Mutating a nanobody against an Aquificota protein kinase domain

The target was a protein kinase domain-containing protein from Aquificota.

Target sequence: MKFSEFIKEVQNLQELAEGWRGKVYTGYWRGKKVAIKVAKAPDKVKAIQKEAEILEKLKGLKGFPQILFKGEDFFVYEFIEGKPFGKLKIGEEEKKRLLKEVLEKAYLLDRMGINRDEFSNIYKNVLVGDKGEVFVIDFDRGTFKKNPSNVRQFLQLLKREGFLSQEEAIELGKRYKENPEEVIKEIRKVLS

Starting nanobody, numbered sequentially along its chain: QVQLQESGGGLVQAGGSLKLSCTASGLPDGQPINGWFRQIARKKREFVASIDPGDGDTNYLDSVKGRFIISRDDAKNTLYLQMNSLKPEDTAVYYCAADGGSQYITLEEFYLYWGQGTQVTVSS

Structure prediction before any mutation:
Amino acid sequence: MKFSEFIKEVQNLQELAEGWRGKVYTGYWRGKKVAIKVAKAPDKVKAIQKEAEILEKLKGLKGFPQILFKGEDFFVYEFIEGKPFGKLKIGEEEKKRLLKEVLEKAYLLDRMGINRDEFSNIYKNVLVGDKGEVFVIDFDRGTFKKNPSNVRQFLQLLKREGFLSQEEAIELGKRYKENPEEVIKEIRKVLS
Amino acid sequence: QVQLQESGGGLVQAGGSLKLSCTASGLPDGQPINGWFRQIARKKREFVASIDPGDGDTNYLDSVKGRFIISRDDAKNTLYLQMNSLKPEDTAVYYCAADGGSQYITLEEFYLYWGQGTQVTVSS
């Protein structure tokens, strides 16, 4: 089923945004508020299908887009309400709490063999809801990988934010492959 | 302190051309200047153009497509907007922006850093 046929079932369809590979629409489908990402050109279809594949693996996991339907050139997911991390006006303690939640999602993705390639720069593609919920969005550049680098990329973010020195970030990154649970415990303490 | 600076604005006759440029100081590594927005008097800022810093893919507001050309000089981290066949409707304050998302490149709230704006006025 193509997007052009699917939208006949969607109420109040509105274009929300355009990205590099797809357009994002919002609307109501079977009584649920949804977002719909469609390939904006035929040569973008494979990328949209790859992203949908990744989201299928994340189904049922909190803090990720919850895919509802996959078509030929589009996919449908539950609408995510939130503000980009970079636009928040928050104190140090709330920032640490949010960063801990991002860490747990990066670690989960690593264990699932999903590489997102965006965890060194979360300001635009981590959304925070009104109740402080953390959503990791945009798997446009996501891949399946035996040894993903999501947590190691997140260490670079923590260095940039001043929670780790360069030496600490390198040392933790080197240990991560062999002792992931111990490294995660240390990062949690840094963010406490 | 991150600062973005636009230049190249001014007054031009309808059908004329201008080239805007945007430079930055203090931008963290890997956070390129990649988007142009404009504000027509008392309206919300609207997306104009963006360029993917990775592969050079571009995206344009429909009303400027074919007339405006976005480009980058990666070595200087400088963003350009060549504006051709200008119309009075293009009169606005033009802003450059950095660190846009890949899914929401047309939404201003997904850009972290902004310039102060440069006025473009197209007379009939």
């Amino acid at each position: 089923m193509k997007f052009s046929e699917f939208i006949k079932e969607v109420q109040n369809l509105q274009e929300l945004a355009e990205g590099w590979r797809g357009k994002v629409y919002t609307g109501y489908w079977r009584g649920k508020k949804v977002a719909i990402k469609v390939a904006k050109a035929p040569d973008k279809v494979k990328a949209i299908q790859k992203e949908a594949e990744i989201l299928e693996k994340l189904k049922g996991l909190k803090g990720f887009p919850q895919i509802l339907f996959k078509g030929e050139d589009f996919f449908v997911y539950e609408f995510i309400e939130g503000k980009p991390f970079g636009k928040l006006k928050i104190g140090e303690e709330e920032k640490k709490r949010l960063l801990k939640e991002v860490l747990e999602k990066a670690y989960l993705l690593d264990r699932m063999g999903i590489n997102r390639d965006e965890f060194s720069n979360i300001y635009k593609n981590v959304l925070v809801g009104d109740k402080g919920e953390v959503f990791v969005i945009d798997f446009d550049r996501g891949t399946f990988k035996k040894n993903p680098s999501n947590v190691r990329q997140f260490l670079q973010l923590l260095k940039r934010e001043g929670f780790l020195s360069q030496e600490e970030a390198i040392e933790l990154g080197k240990r991560y492959k062999e002792n992931p649970e111990e490294v995660i415990k240390e990062i949690r303490k840094v963010l406490s | 302190q991150v600062q973005l600076q636009e230049s190249g604005g001014g007054l031009v006759q309808a059908g004329g051309s201008l080239k805007l440029s945007c430079t930055a100081s203090g931008l963290p590594d890997g956070q390129p200047i990649n988007g142009w927005f404009r504000q027509i008097a008392r309206k919300k800022r609207e997306f104009v153009a963006s360029i993917d810093p990775g592969d050079g893919d571009t995206n344009y507001l429909d009303s400027v497509k074919g007339r405006f050309i976005i480009s980058r000089d990666d070595a200087k981290n400088t963003l350009y907007l060549q504006m051709n066949s200008l119309k009075p409707e293009d009169t606005a304050v033009y802003y450059c922006a950095a660190d846009g998302g890949s899914q929401y490149i047309t939404l201003e709230e997904f850009y972290l850093y902004w310039g102060q704006g440069t006025q473009v006025t197209v007379s009939s």

All structures and binding outcomes described here were computed predictions, and none was measured in an experiment.

1. The first mutant combined p.Leu107Tyr and p.Phe110Leu in the binder's CDR3 loop. Leu107 had rested against target Leu16 and Ala17, and Phe110 against target Pro84 and Leu127. With these mutations, the binder was predicted to bind far less avidly, so the starting sequence remained the working design. The mutant could not be placed reliably on the target, leaving no new contacts to interpret. Either change may have spoiled a hydrophobic fit.

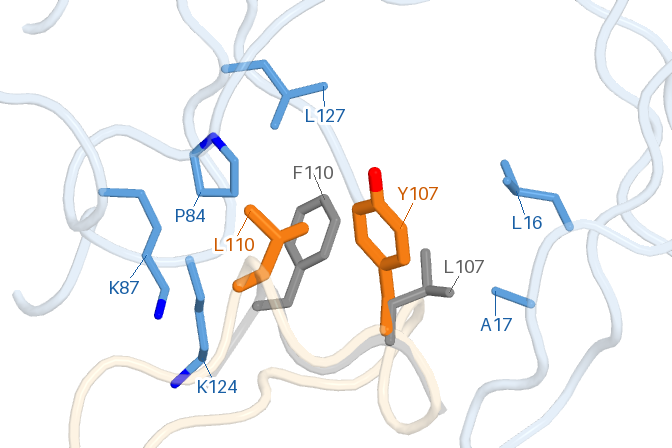
Mutations p.Leu107Tyr and p.Phe110Leu laid onto the earlier pose, with old side chains gray, new ones orange, and target residues including Leu16, Ala17, Pro84 and Leu127 blue. The close-ups each come from a single predicted structure, whose polar contacts are dashed; a bond that most other predictions lack is treated as absent in the text.

2. This mutant paired p.Gln31Asp in CDR1 with p.Thr106Arg in CDR3. Gln31 had only grazed target Asn121, Tyr123 and Arg160, whereas Thr106 had packed against target Glu18 and hydrogen-bonded to its backbone through both main chain and side chain. The predicted interface was far worse than that of the working design, and both mutations were dropped. No dependable pose emerged. Losing the threonine hydroxyl was a plausible cause, though its effect was not isolated.

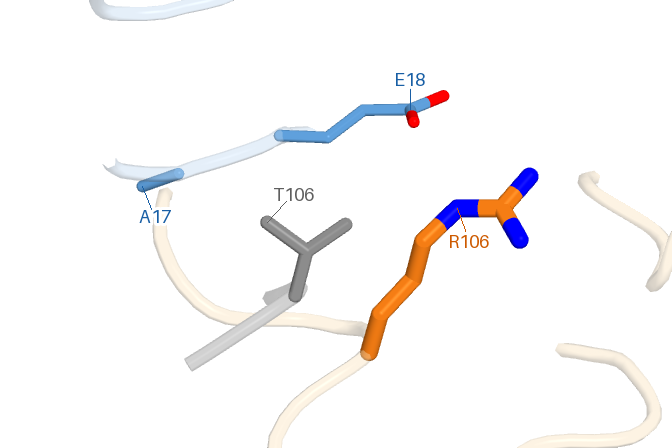
Mutation p.Thr106Arg beside target Ala17 and Glu18.

3. Here CDR3 received p.Asp99Gly, p.Gln103Leu, p.Phe110Tyr and p.Leu112Gly. Asp99 had made a salt bridge to target Lys124 and a hydrogen bond to target Asn121, while Gln103 had hydrogen-bonded to target Lys37 and Tyr77. Phe110 had covered target Pro84 and Leu127, and Leu112 target Gly86 and Tyr123. Due to these mutations, the modelled interaction was severely undermined, and none was kept. The pose was uncertain, but lost polar bonds and the added flexibility of glycine could both have contributed.

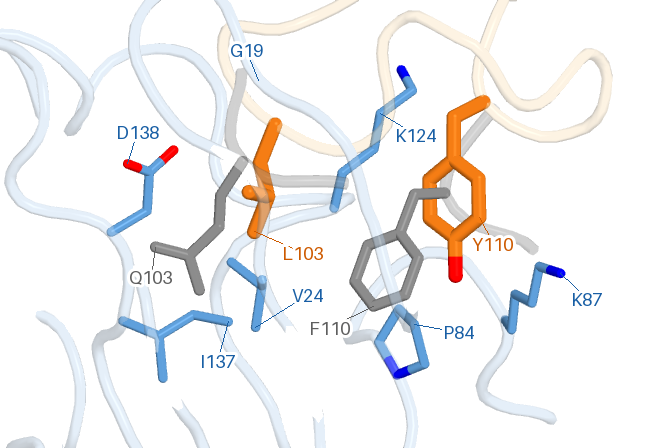
Mutations p.Gln103Leu and p.Phe110Tyr with target residues including Val24, Pro84 and Asp138.

4. The CDR2 mutation p.Asp57Val replaced an aspartate that had formed a salt bridge with target Lys44. The predicted outcome was an essentially unchanged complex, and the working design kept Asp57. Val57 merely brushed target Trp20 and Lys44, while binder Ser102 gained packing against that tryptophan. The salt bridge probably contributed little, as is common when water competes for the charges.

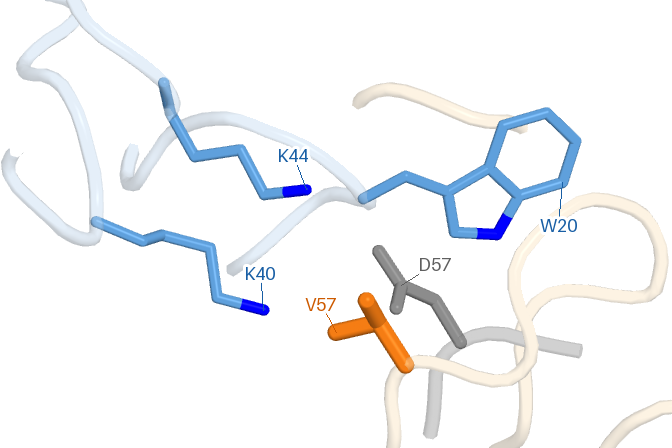
Mutation p.Asp57Val near target Trp20, Lys40 and Lys44.

5. Next, p.Asn59Val in CDR2 accompanied p.Phe110Leu in CDR3. Asn59 had leaned on target Glu18, and Phe110 on target Pro84 and Leu127. This mutant lost much of its predicted affinity and was discarded. It had no trustworthy pose. Because it shared p.Phe110Leu with the first mutant, suspicion fell on the missing aromatic ring, although each case included another mutation.

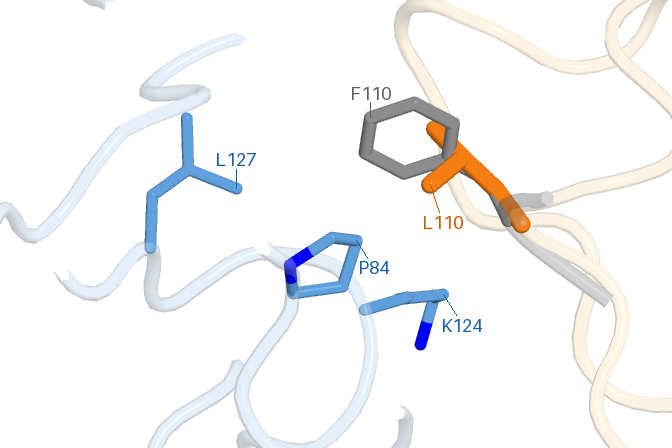
Mutation p.Phe110Leu with target Pro84, Lys124 and Leu127.

6. This mutant carried p.Asp52Val in CDR2 and p.Gly101Glu, p.Leu107Phe and p.Glu109Trp in CDR3. Asp52 had contacted target Trp20, and Leu107 target Leu16 and Ala17. Gly101 had lightly touched target Trp20 and Lys124, and Glu109 target Pro84 and Lys87. With these changes, the binder was expected to bind far less avidly, and the working design stood. No clear binding mode was found. Three positions had grown bulkier, so crowding was one possibility.

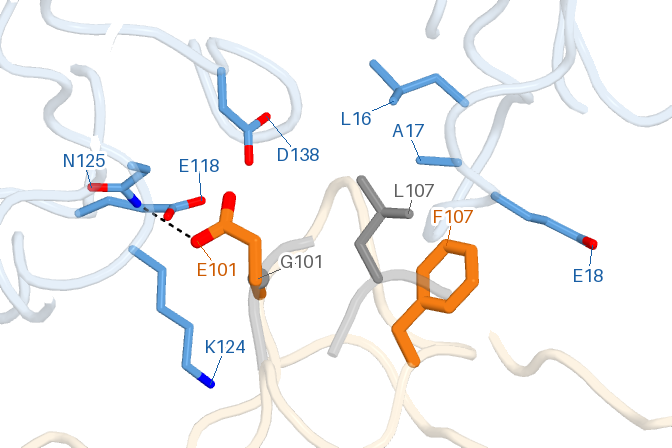
Mutations p.Gly101Glu and p.Leu107Phe with target residues including Leu16, Ala17, Lys124 and Asp138.

7. The mutation p.Ser102Asn altered a CDR3 serine that had shared a main-chain hydrogen bond with target Trp20 and also bonded to target Asp138. The computed interface was better than that of the working design, so this mutant took its place. Asn102 kept the main-chain bond, packed against target Trp20, Asp140 and Arg141, and hydrogen-bonded to target Glu118 and Arg141. Its amide, both a donor and an acceptor, probably reached partners that the shorter serine could not.

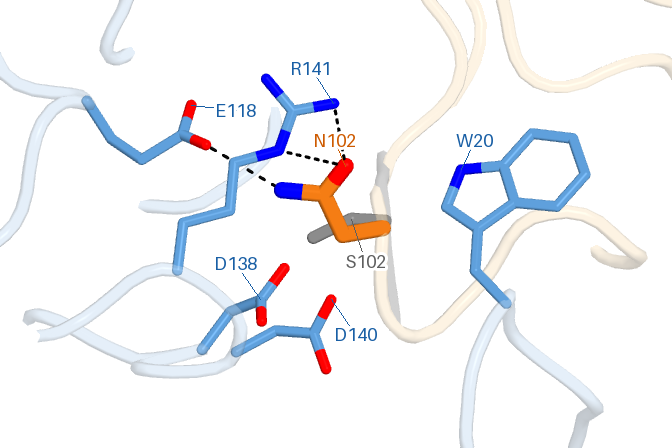
Mutation p.Ser102Asn among target Trp20, Glu118, Asp138, Asp140 and Arg141.

8. The adjacent CDR3 mutations p.Thr106Arg and p.Leu107Trp replaced residues that had lain along a target strand, the threonine bonding to its Glu18 and the leucine covering its Leu16 and Ala17. Due to this pair, the predicted interaction was greatly weakened, and neither was retained. The mutant lacked a reliable pose. As in earlier mutants at these positions, larger side chains may have kept the loop from lying against the strand.

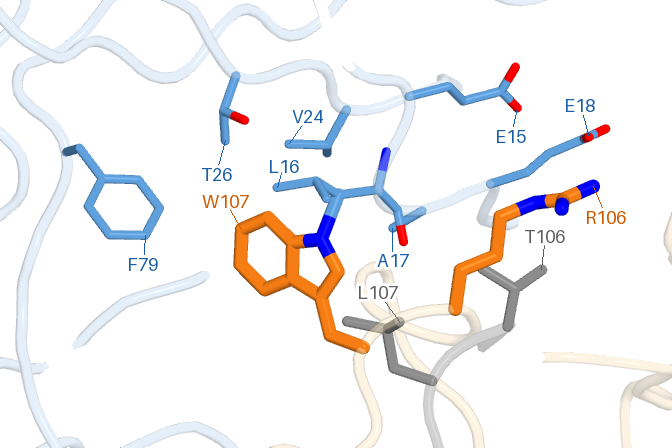
Mutations p.Thr106Arg and p.Leu107Trp with target residues including Leu16, Ala17 and Glu18.

9. This mutant joined p.Asp52Gln and p.Gly54Arg in CDR2 to p.Gly101Asn and p.Leu112Gln in CDR3. Asp52 had rested on target Trp20, Gly54 had lacked a steady partner, Gly101 had skimmed target Trp20 and Lys124, and Leu112 had met target Gly86 and Tyr123. The predicted outcome was a more stable complex, and all four entered the working design. Gln52 hydrogen-bonded to target Trp20, and Asn101 packed against target Lys124 and bonded to its backbone. Gln112 still met target Tyr123, while Arg54 sat near the like charge of target Arg141. Elsewhere, binder Asp57 gained packing on target Trp20, and binder Phe110 lost packing on target Lys124. The new hydrogen bonds plausibly outweighed any repulsion, but no single mutation could be credited.

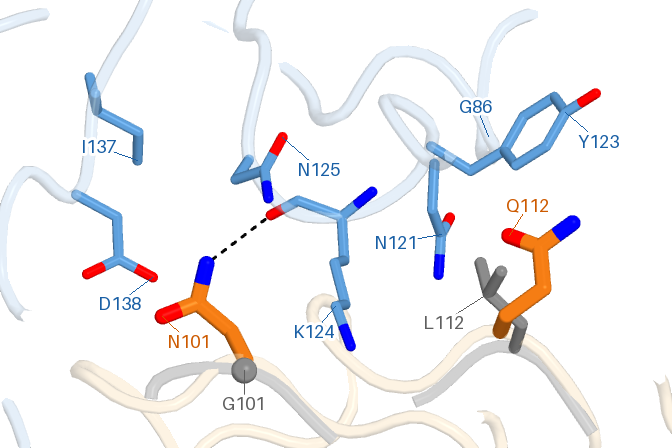
Mutations p.Gly101Asn and p.Leu112Gln with target residues including Gly86, Tyr123 and Lys124.

10. Then came p.Thr58Glu in CDR2 with p.Asn102Tyr, p.Ile105Arg and p.Leu107Pro in CDR3. Thr58 had scarcely reached target Trp20. Asn102 and Ile105 had packed against that ring and made main-chain bonds to target Trp20 and Glu18, respectively, while Leu107 had covered target Leu16 and Ala17. The mutant suffered a large loss of predicted affinity and was set aside. Its placement was unresolved. Added bulk, new charges or proline's restricted backbone could each have been responsible.

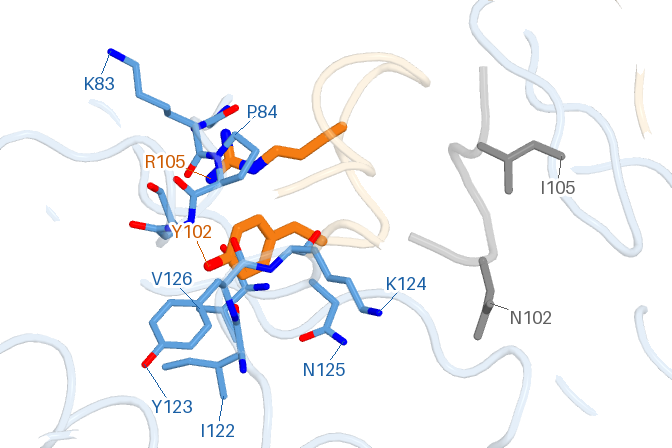
Mutations p.Asn102Tyr and p.Ile105Arg laid onto the earlier pose, with target residues including Pro84, Tyr123 and Lys124.

11. The single mutation p.Thr106Tyr replaced the CDR3 threonine that had packed against target Glu18 and bonded to its backbone. With tyrosine there, the binder was predicted to bind far less avidly, so Thr106 stayed. No convincing pose was obtained, but this time the loss belonged to one position. Threonine holds its hydroxyl close to the main chain, a geometry that probably neither tyrosine nor arginine could reproduce.

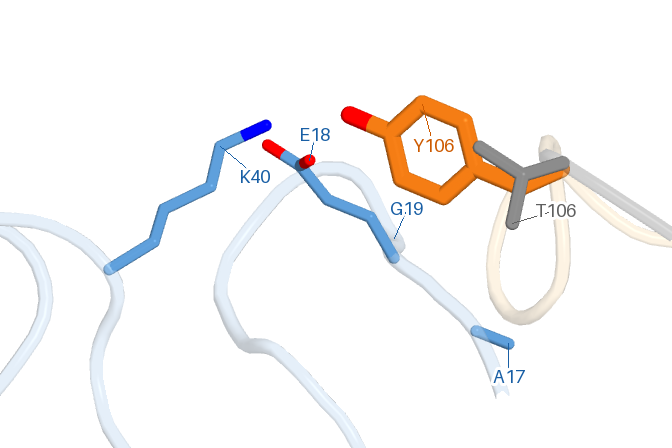
Mutation p.Thr106Tyr laid onto the earlier pose beside target Ala17, Glu18, Gly19 and Lys40.

12. In CDR3, p.Asp99Tyr was combined with p.Phe110Leu. Asp99 had engaged target Asn121 and Lys124, and Phe110 target Pro84 and Leu127. The modelled interface was far poorer than that of the working design, which was retained. New contacts could not be assigned. Removing the charge opposite the target's lysine may have mattered, but p.Phe110Leu was again a competing explanation.

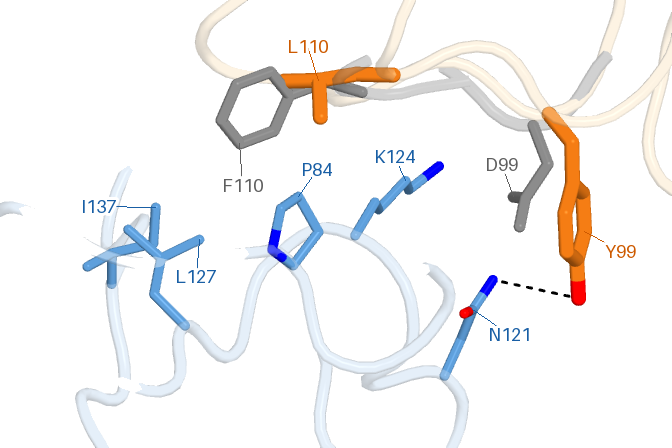
Mutations p.Asp99Tyr and p.Phe110Leu with target residues including Pro84, Asn121, Lys124 and Leu127.

13. Now p.Gln103Leu was tried alone. This CDR3 glutamine had packed against target Val24 and Lys37, hydrogen-bonded to target Lys37 and Tyr77, and shared a main-chain bond with target Gly19. Due to the mutation, the predicted interaction was undermined, and Gln103 was kept. Leu103 preserved the main-chain bond and packed against target Val24, Lys37 and Asp138, while binder Tyr104 gained contact with target Leu16. Leucine thus seemed to fit, but packing apparently could not replace the amide's hydrogen bonds.

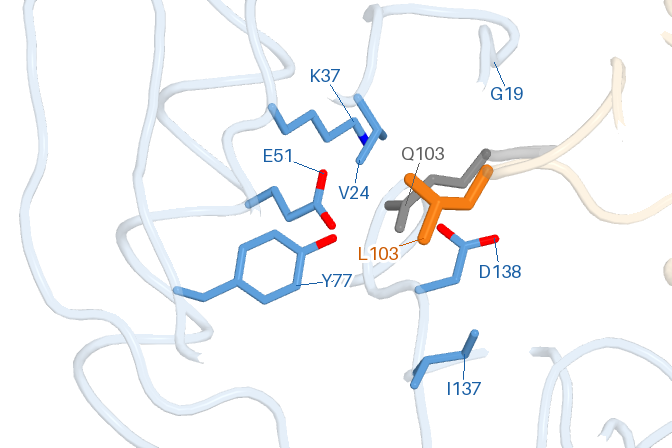
Mutation p.Gln103Leu with target residues including Val24, Lys37, Tyr77 and Asp138.

14. The mutations p.Tyr104Trp and p.Phe110Lys changed two CDR3 aromatics. Tyr104 had nestled against target Ala17, Val24 and Ile137, and Phe110 against target Pro84 and Leu127. The computed outcome was a strongly destabilized complex, and neither change was adopted. The mutant found no well-defined pose. Tryptophan may have been too large for one nonpolar patch, or lysine too polar for the other.

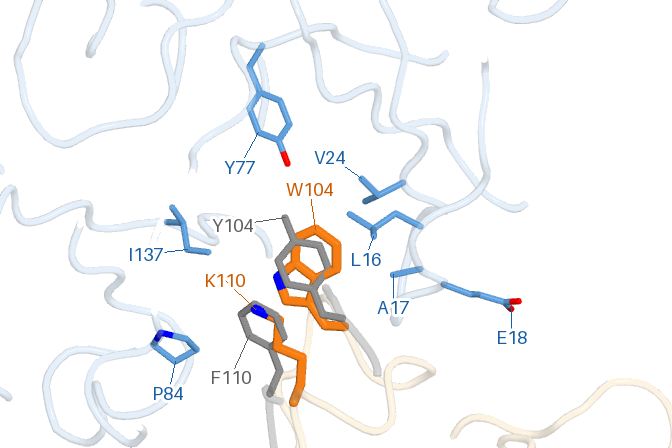
Mutations p.Tyr104Trp and p.Phe110Lys with target residues including Ala17, Val24, Pro84 and Ile137.

15. This mutant paired p.Asp57Tyr in CDR2 with p.Ile105Thr in CDR3. Asp57 had touched target Trp20 and formed a salt bridge with target Lys44, while Ile105 had lain across target Glu18, Gly19 and Trp20. The mutant lost a great deal of predicted affinity and was not carried forward. Tyr57 packed against target Trp20 and Lys44, and Thr105 added a hydrogen bond to the backbone of target Glu18 but no longer packed against that residue. Binder Asn59 and Asn102 gained hydrogen bonds, yet binder Thr106 lost its main-chain bond to target Glu18. Since valine had been tolerated at binder position 57, disturbed strand pairing seemed a likelier cause than the lost salt bridge, though tyrosine's bulk could not be excluded.

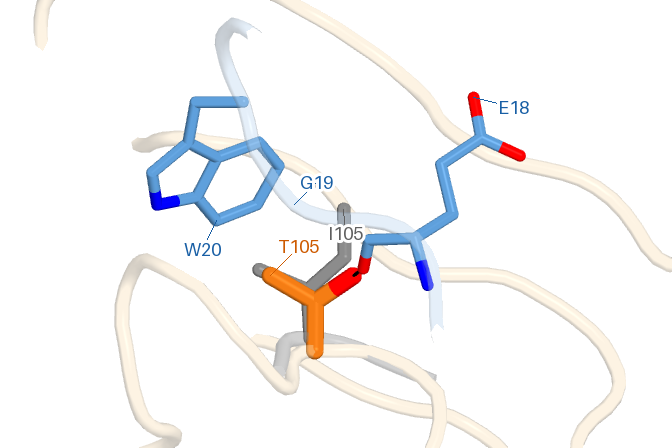
Mutation p.Ile105Thr against target Glu18, Gly19 and Trp20.

16. In CDR2, p.Ser50Ala came with p.Ile51Tyr. Ser50 had packed against target Trp20, which Ile51 had only grazed. With these mutations, the binder was predicted to bind more avidly, and it became the working design. Ala50 still met the ring and Tyr51 hardly did, so their own contacts did not explain the gain. Binder Arg54 now packed against target Arg141 and binder Asn59 hydrogen-bonded to target Glu18, suggesting an indirect effect on how the loop sat.

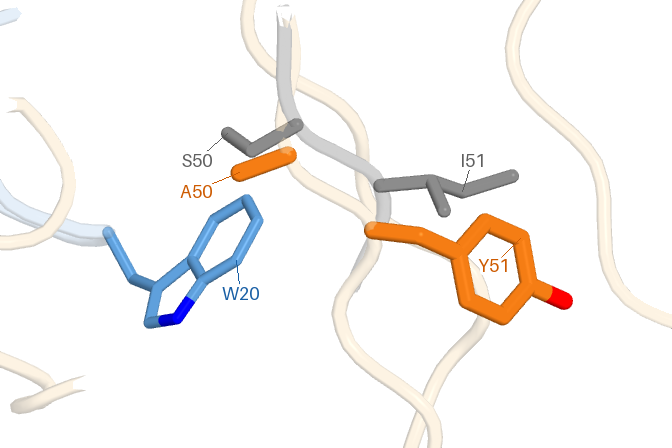
Mutations p.Ser50Ala and p.Ile51Tyr beside target Trp20.

17. The CDR3 mutations p.Gln103Asn and p.Leu107Phe shortened one side chain and enlarged another. Gln103 had hydrogen-bonded to target Gly19, Lys37 and Tyr77, and Leu107 had rested on target Leu16 and Ala17. The predicted interface fell far below that of the working design, and both were rejected. No pose was reliable. Asparagine may have been too short to reach glutamine's partners, or phenylalanine may have fitted the target strand poorly.

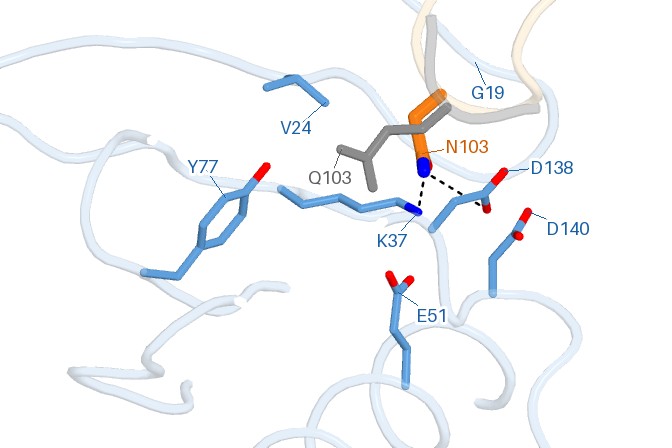
Mutation p.Gln103Asn with target residues including Gly19, Val24, Lys37 and Tyr77.

18. The mutation p.Asn101Val replaced the CDR3 asparagine that had packed against target Lys124 and bonded to its backbone. Due to this change, the computed interaction was severely undermined, and Asn101 remained. Val101 contacted target Lys124, Asn125 and Asp138 but lacked the hydrogen bond. Binder Asn102 gained contacts with target Asp138 and Asp140, while binder Gln103 lost its main-chain bond to target Gly19 and its packing on target Val24 and Lys37. The branched, nonpolar valine probably displaced the loop, which would explain why the damage spread to a neighbour.

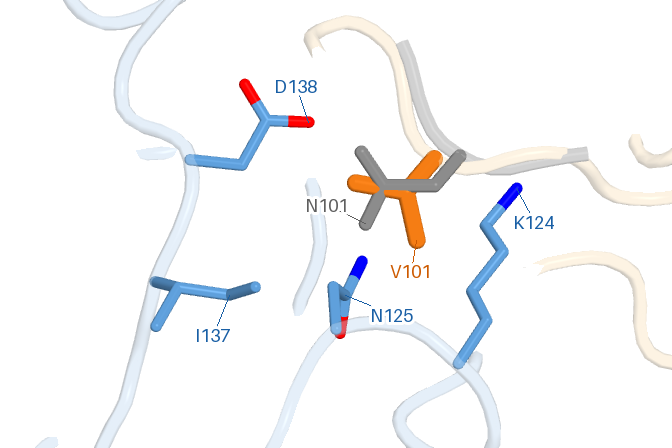
Mutation p.Asn101Val among target Lys124, Asn125, Ile137 and Asp138.

The best design overall was mutant 16, which had a confidently modelled interface and was predicted to bind far better than the starting nanobody. It carried p.Ser50Ala, p.Ile51Tyr, p.Asp52Gln, p.Gly54Arg, p.Gly101Asn, p.Ser102Asn and p.Leu112Gln.

Final sequence: QVQLQESGGGLVQAGGSLKLSCTASGLPDGQPINGWFRQIARKKREFVAAYQPRDGDTNYLDSVKGRFIISRDDAKNTLYLQMNSLKPEDTAVYYCAADGNNQYITLEEFYQYWGQGTQVTVSS

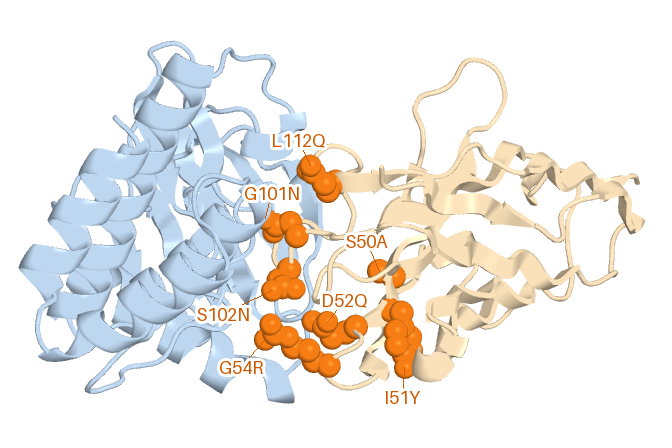
The whole final complex, with the target pale blue, the binder pale orange and side chains that differ from the start as orange spheres.

The predictions favored a binder whose CDR3 backbone paired with target Glu18, Gly19 and Trp20, supported by the nonpolar Ile105 and the compact, hydroxyl-bearing Thr106 of the binder. Just before these, they favored amides: Asn101 for the backbone of target Lys124, Asn102 for target Trp20 and Glu118, and Gln103 for target Lys37 and Tyr77. Single mutations supported the choices at binder positions 101, 102, 103 and 106.

Evidence for the other favored residues came from combined mutations. Binder Tyr104, Leu107 and Phe110 supplied hydrophobic packing, and binder Asp99 a negative charge for target Lys124. In CDR2, the small Ala50 and neutral Gln52 lay against target Trp20, and Arg54 ended in a salt bridge with target Asp117, whereas the charge at binder position 57 appeared dispensable. The predictions disfavored valine at binder position 101, leucine at 103 and bulk at 106, and, less certainly, the replacements tried at 99, 104, 105, 107 and 110. Above all, they favored adding well-placed hydrogen bonds while leaving the CDR3 backbone pairing intact.